Mutating a minibinder against RecX

The binder covers a largely helical surface of the regulatory protein RecX from Geosporobacter, where hydrophobic side chains lie among lysines and arginines. Every structure and binding outcome here is computed rather than measured.

Target sequence: MEEFQEAYGKALNYLSYRSRTESEMTRYLIGKEYSEEVIRKVIERLIELNYLNDYEYARRYIEITGENKALSSDMIKIHLKQKGIPSEVIKDALNALEVDELEHCIRLLKKKVKENEYLSDNQQRIKLKSYLFRKGFRMEVIHKAIDLLHKEFSKG

Starting binder, the first baseline: MSASERLREFRRRERRERIEAFEEILGERFREILEEARREGWTAEQIAERLYELYGEMKEMAEVFPD

Predicted complex (target, then binder):
Amino acid sequence: MEEFQEAYGKALNYLSYRSRTESEMTRYLIGKEYSEEVIRKVIERLIELNYLNDYEYARRYIEITGENKALSSDMIKIHLKQKGIPSEVIKDALNALEVDELEHCIRLLKKKVKENEYLSDNQQRIKLKSYLFRKGFRMEVIHKAIDLLHKEFSKG
Amino acid sequence: MSASERLREFRRRERRERIEAFEEILGERFREILEEARREGWTAEQIAERLYELYGEMKEMAEVFPD
């Protein structure tokens, strides 16, 4: 009883600084030397109260990174795995938000190219494909992004 | 089991899961390269260039996992 109340208080304080994943909280409480039974109970209570929610953590991460960094789905998965989120939760979050990897790829591609240089230099297009592949975009997405940009530049 | 041992075991499990995810992505990307090579009729040099690019992607992903 007293150990639970102390651990719960520590967990709430840990959450006051930022959102945490279940894995981050578990590691924190193990490091504070609470018993396995107490840790399990604290985690269960925090999940019940929605203070821990790996799915919501993943959704928010995907929304924020999609707006700011134009990361591929593979890079997003790796970052979320680093946070200890289960693969199925990551998959569900990516599917539910309909992350447009093509739009992200096009945005990054547009940052890297000037229209007249692109239209006149096949080696530049090859280098752009290599760059996007290296960023973790799928080949199908890269081909579509380059095709769409080519059509856009030809029309304009 | 001591708290210290439990934390070490927990971290070992986390690392294993990260490595497995890394390996799955590598396998998918490598398979994608082979399929594209067959579809497009790439030369050996073109295949090697894609493999070099895969190395760059995997290196960038590996930097997400500080150990």

Round 1 makes L7A, E53S and E60M. Binder Leu7 rests on target Ile30, binder Glu53 meets target Ser130 and Phe133, and binder Glu60 makes only glancing contact. Predicted verdict: a greatly impaired binder. No reliable pose emerges, perhaps because two contacting side chains shrink together. The baseline stays.

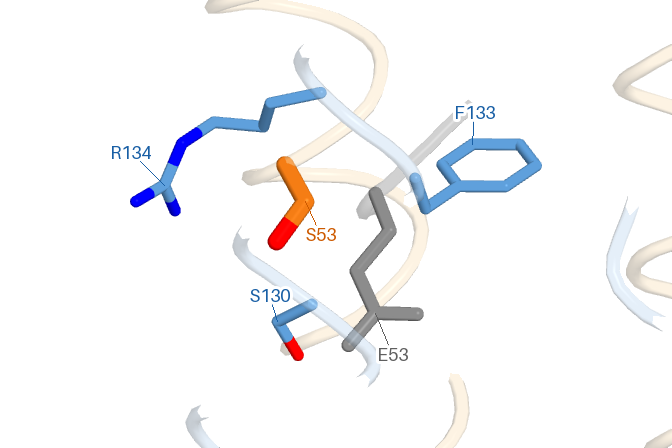
E53S near target Ser130, Phe133 and Arg134, with the old side chain gray, the new orange and target residues blue. Dashes in these pictures mark polar contacts in a single prediction; the text follows the consensus of the predictions, so the two can differ.

Round 2 makes E14Q and E17P. Binder Glu14 hydrogen-bonds to target Ser23 and pairs with target Arg27, while binder Glu17 grazes target Lys81. Carrying both, the binder is expected to attach far less firmly, and they are dropped. Its placement becomes uncertain; the lost charge or a helix-breaking proline could be responsible.

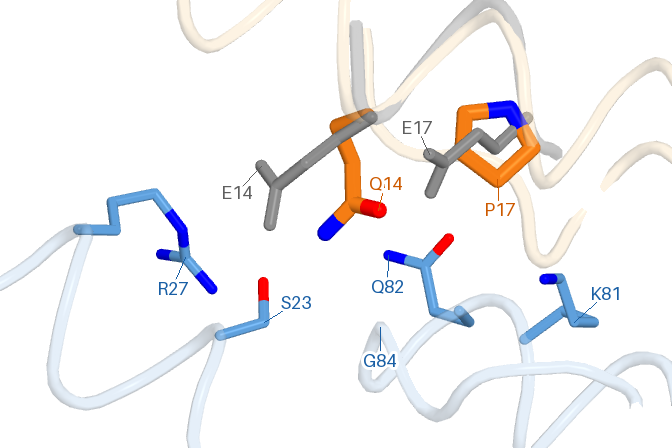
E14Q and E17P, laid onto the earlier pose, near target Ser23, Arg27 and Lys81.

Round 3 makes F10E and I33F. Binder Phe10 covers target Ser23, Thr26, Arg27 and Ile30, and binder Ile33 touches target Phe133. Predicted binding trails the baseline badly, with no dependable pose. A carboxylate plausibly cannot replace the ring's broad packing, though I33F may contribute.

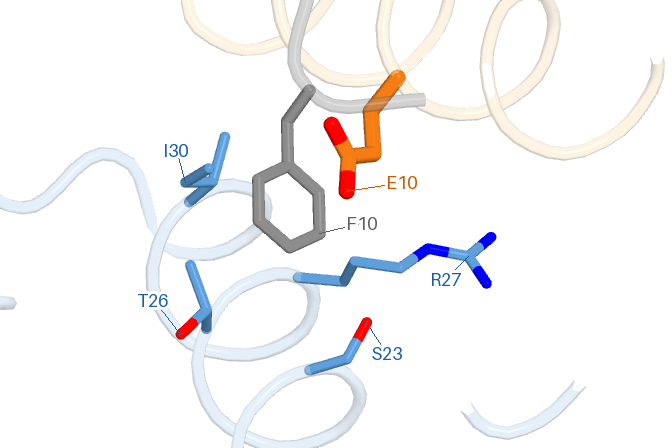
F10E beside target Ser23, Thr26, Arg27 and Ile30.

Round 4 makes E28Y and R29L. Binder Glu28 forms a salt bridge with target Arg138, and binder Arg29 hydrogen-bonds to the backbone of target Phe133 and Phe137. On evaluation, the pair severely hurts modelled binding. The variant cannot be placed reliably, possibly because neither replacement reproduces those polar links.

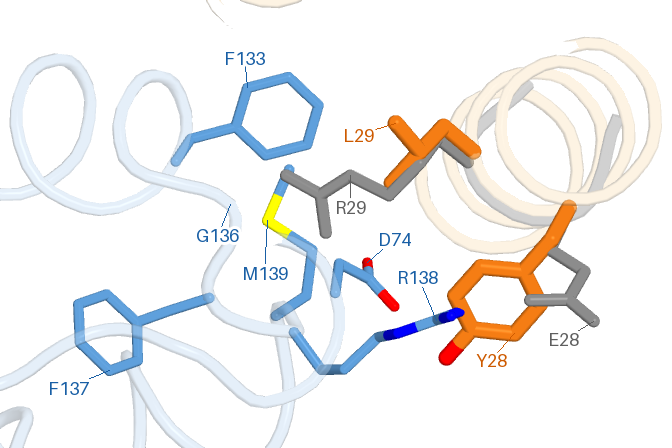
E28Y and R29L, laid onto the earlier pose, near target Phe133, Phe137 and Arg138.

Round 5 makes E57L. Binder Glu57 lies against target Arg134 and Gly136, close to the like charge of target Asp74. The variant binds far better, by prediction, and becomes the baseline. Binder Leu57 keeps that packing and adds target Phe133. Removing repulsion and extending hydrophobic contact probably both help.

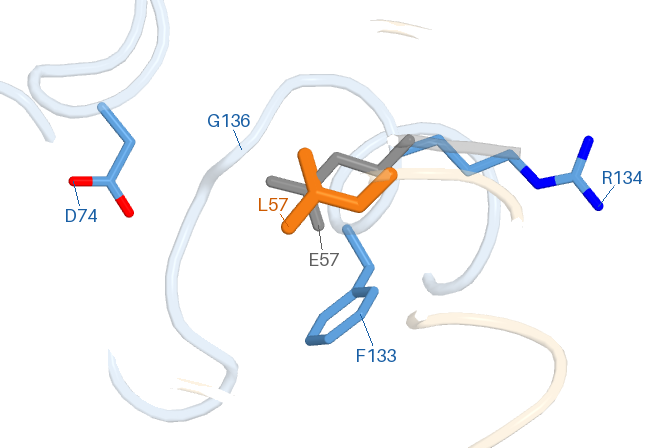
E57L among target Asp74, Phe133, Arg134 and Gly136.

Round 6 makes A21I and A62L. Binder Ala21 touches target Lys81; binder Ala62 has no lasting contact. Predicted verdict: an improved binder, and both mutations carry forward. Binder Ile21 reaches target Lys77 as well as Lys81, perhaps exploiting their hydrocarbon stems. Binder Leu62 stays off the interface, but an indirect contribution is possible.

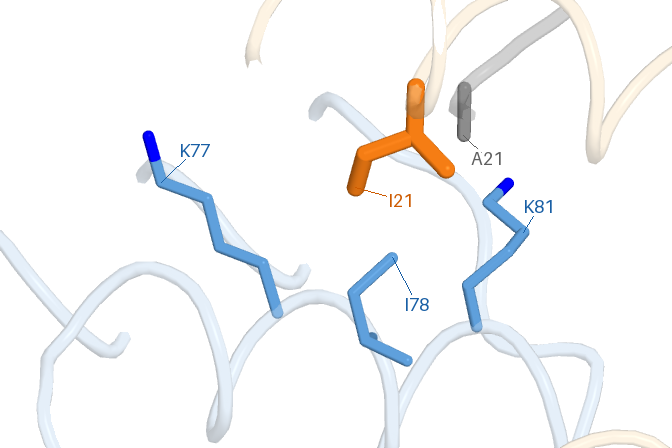
A21I beside target Lys77, Ile78 and Lys81.

Round 7 makes I21E, E32R and L57F. Binder Ile21 lies on those two lysines, binder Glu32 pairs with target Arg138, and binder Leu57 contacts target Phe133 and Arg134. With these mutations, the binder is expected to hold far less firmly. Binder Glu21 keeps target Lys81 and bonds to target Ser87, binder Phe57 adds target Gly136, and binder Arg32 faces target Arg138. Turning that attraction into repulsion is one likely cost.

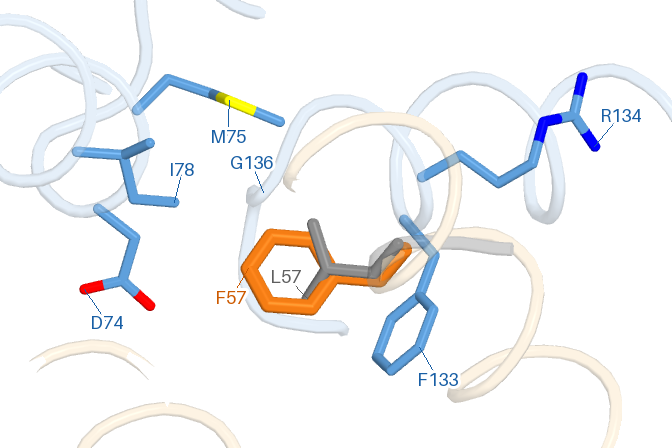
L57F near target Phe133, Arg134 and Gly136.

Round 8 makes E53P, L54R and P66E. Binder Glu53 and Leu54 both touch target Phe133, and binder Pro66 skims target Gln82. Computed binding falls far behind the baseline, and no clear pose results. Proline may distort the second helix, while arginine puts charge at a hydrophobic contact.

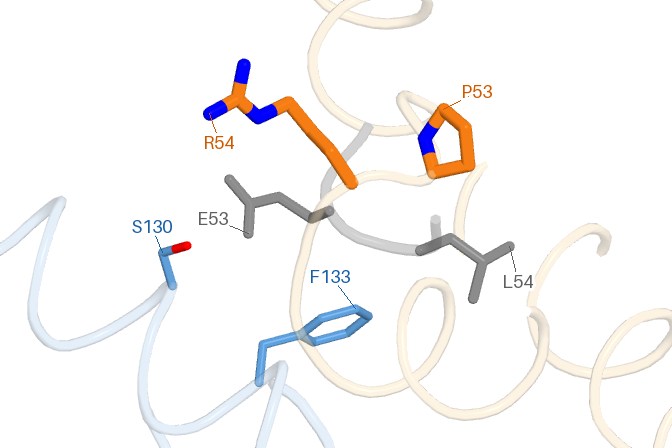
E53P and L54R, laid onto the earlier pose, near target Ser130 and Phe133.

Round 9 makes F22I, E53F and P66E. Binder Phe22 meets target Ile78, binder Glu53 lies on target Ser130 and Phe133, and binder Pro66 skims target Gln82. Together they help predicted binding, giving a new baseline. Binder Phe53 spreads across target Ile126, Lys129, Ser130, Phe133 and Met139, whereas binder Ile22 and Glu66 make little or no contact. The ring's packing is the likeliest cause, though it is not tested alone.

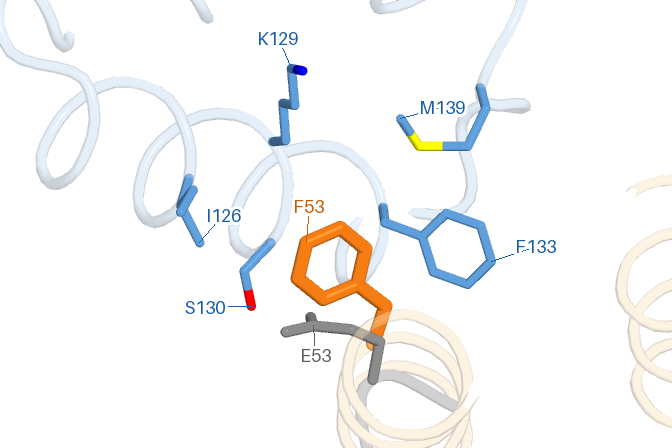
E53F among target Ile126, Lys129, Ser130, Phe133 and Met139.

Round 10 makes I21V, E60D and V64F. Binder Ile21 spans target Lys77 and Lys81; binder Glu60 now touches target Met75 and pairs with target Arg134 and Lys135; binder Val64 meets target Ile78, His79 and Gln82. The variant binds far worse, by prediction. Binder Val21 loses target Lys77, binder Asp60 keeps only the bridge to target Arg134, and binder Phe64 gains no partners. Shortened reach may explain the loss.

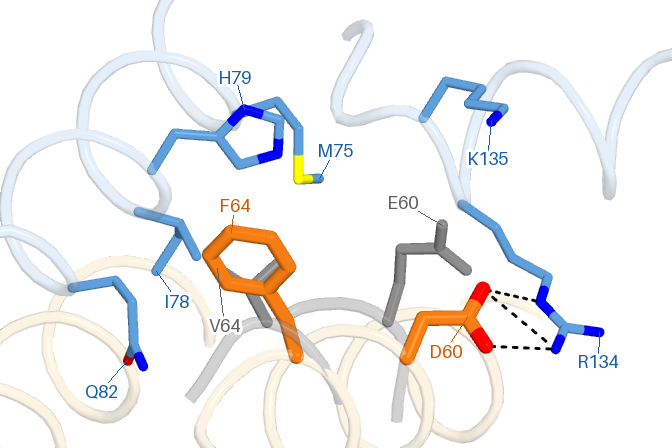
V64F and E60D near target Ile78, His79, Gln82, Arg134 and Lys135.

Round 11 makes R18L and R29E. Binder Arg18 bonds to the backbone of target Gln82. Binder Arg29 now pairs with target Asp74 and bonds to the backbone of target Gly136. Predicted verdict: a greatly impaired binder. No trustworthy pose remains, and the new glutamate may be repelled by target Asp74.

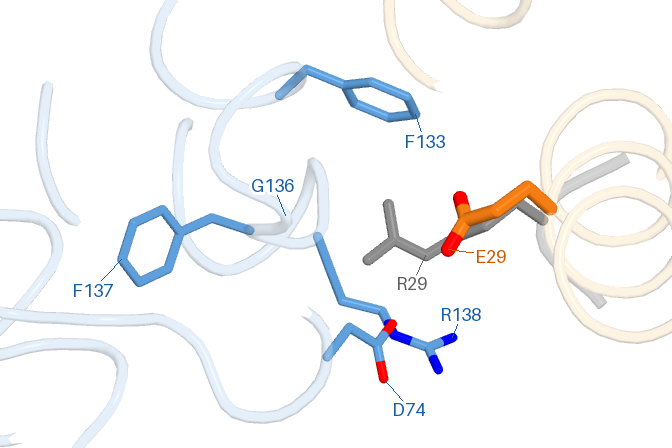
R29E, laid onto the earlier pose, near target Asp74, Gly136 and Arg138.

Round 12 makes M61Y where binder Met61 rests on target Ile78. Carrying it, the binder is expected to attach far less firmly. The tyrosine adds target Met75, but binder Ile21, Ile25 and Glu60 lose their packing against target Lys77, Asp74 and Met75, respectively. The rigid ring may wedge the surfaces apart.

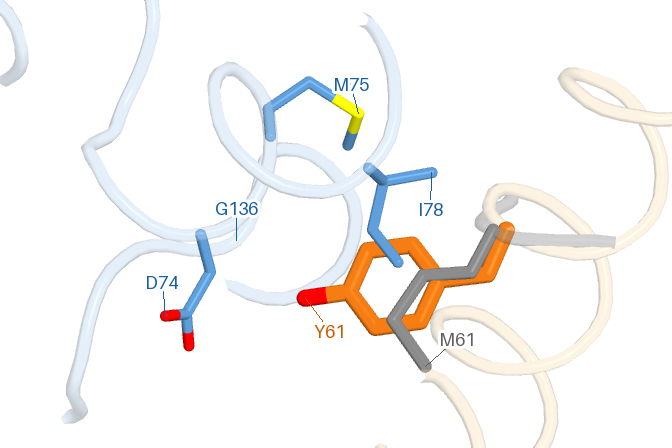
M61Y beside target Asp74, Met75 and Ile78.

Round 13 makes R6F and M61N. Binder Arg6 hydrogen-bonds to the backbone of target Tyr34, and binder Met61 contacts target Ile78. Modelled binding trails the baseline by far, without a convincing pose. Phenylalanine's side chain cannot donate that bond, and asparagine suits a hydrophobic partner poorly; either could matter.

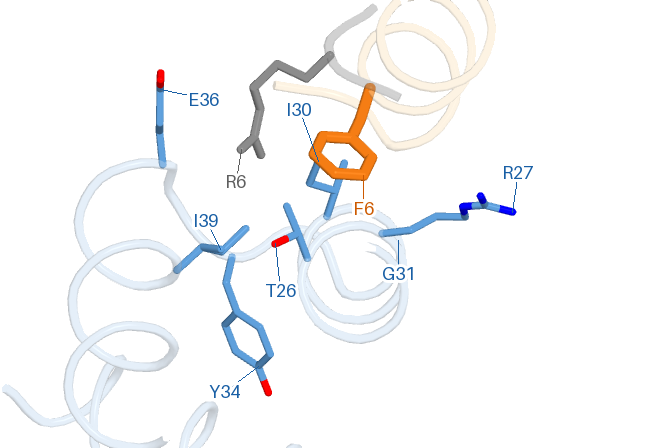
R6F, laid onto the earlier pose, near target Ile30, Tyr34 and Glu36.

Round 14 makes E32K and E49Y. Binder Glu32 pairs with target Arg138, and binder Glu49 brushes target Ile126. On evaluation, the mutations greatly hurt predicted binding. Binder Lys32 only grazes target Tyr17, and binder Tyr49 finds no stable partner. As in round 7, the lost salt bridge is a likely cause.

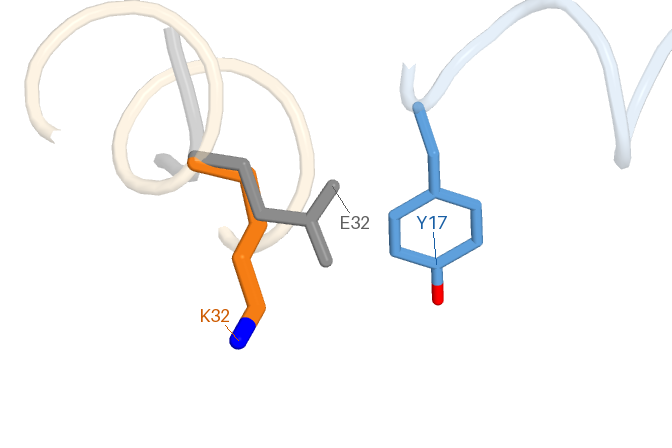
E32K near target Tyr17, with the old binder laid onto the new pose.

Round 15 makes F10T and E28D. Binder Phe10 covers target Ser23, Thr26 and Ile30, and binder Glu28 pairs with target Arg138. The variant binds worse, by prediction. Binder Asp28 preserves the bridge, but binder Thr10 merely brushes target Arg27, suggesting that the missing ring is the larger cost.

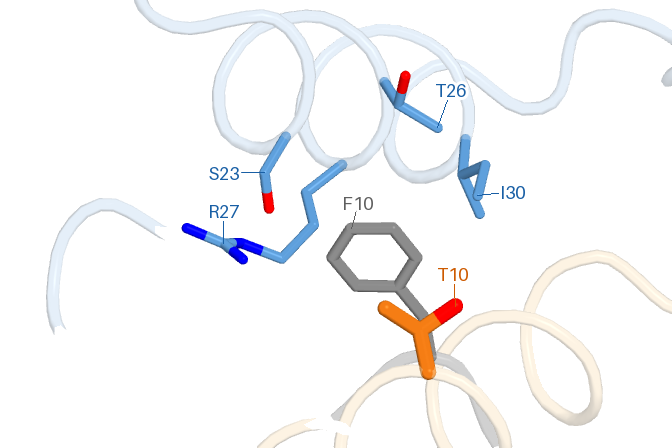
F10T beside target Ser23, Thr26, Arg27 and Ile30.

Round 16 makes L57F alone, where binder Leu57 contacts target Phe133 and Arg134. Predicted verdict: an impaired binder. The ring keeps both partners and adds target Gly136, so the contacts do not explain the decline.

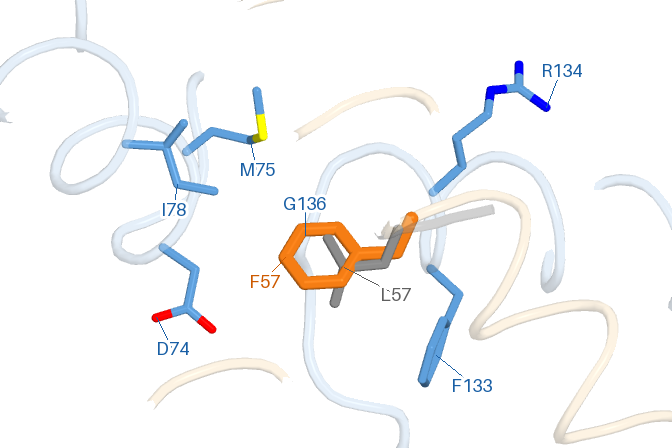
L57F among target Asp74, Phe133, Arg134 and Gly136.

Round 17 makes R18L, L57Y and M61L. Binder Arg18 bonds to the backbone of target Gln82, binder Leu57 meets target Phe133 and Arg134, and binder Met61 meets target Ile78. With all three, the binder is expected to hold less firmly. Binder Leu18 touches target Lys81, and binder Tyr57 and Leu61 both reach target Met75. Binder Arg29, however, loses its links to target Asp74 and Gly136, which may outweigh the added packing.

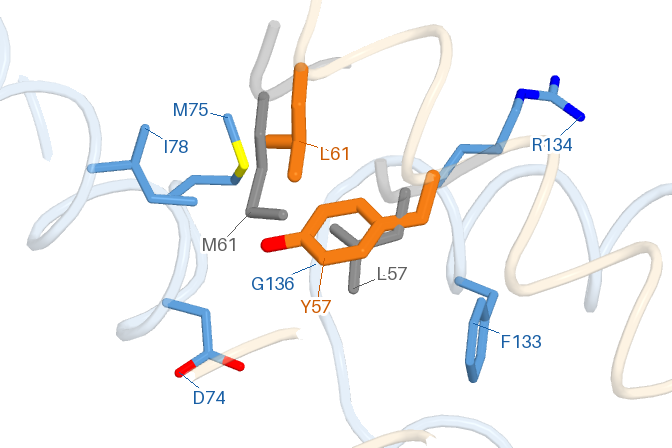
L57Y and M61L near target Met75, Ile78, Phe133 and Arg134.

The best design is the round 9 baseline, carrying A21I, F22I, E53F, E57L, A62L and P66E. It is predicted to bind far better than the start.

Final sequence: MSASERLREFRRRERRERIEIIEEILGERFREILEEARREGWTAEQIAERLYFLYGLMKEMLEVFED

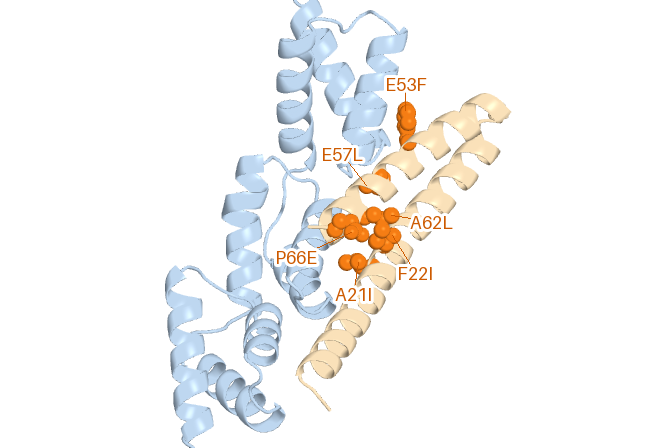
The final complex, with the target pale blue, the binder pale orange and side chains changed from the start as orange spheres.

The predictions favor hydrophobic cover around target Phe133: leucine at binder position 57, the only gain shown in isolation, alongside binder Phe53 and Leu54. They also favor binder Ile21 along target Lys77 and Lys81, flexible binder Met61 on target Ile78, and binder Phe10 by target Ile30.

Around this packing, the combined mutations suggest keeping binder Glu14 opposite target Arg27, acids at binder positions 28 and 32 opposite target Arg138, binder Glu60 by target Arg134 and Lys135, and binder Arg29 by target Asp74. The predictions disfavor reversing the charge at binder position 29 or 32, putting proline within the helices, and placing aromatic rings at binder position 57 or 61, even when they touch more of the target.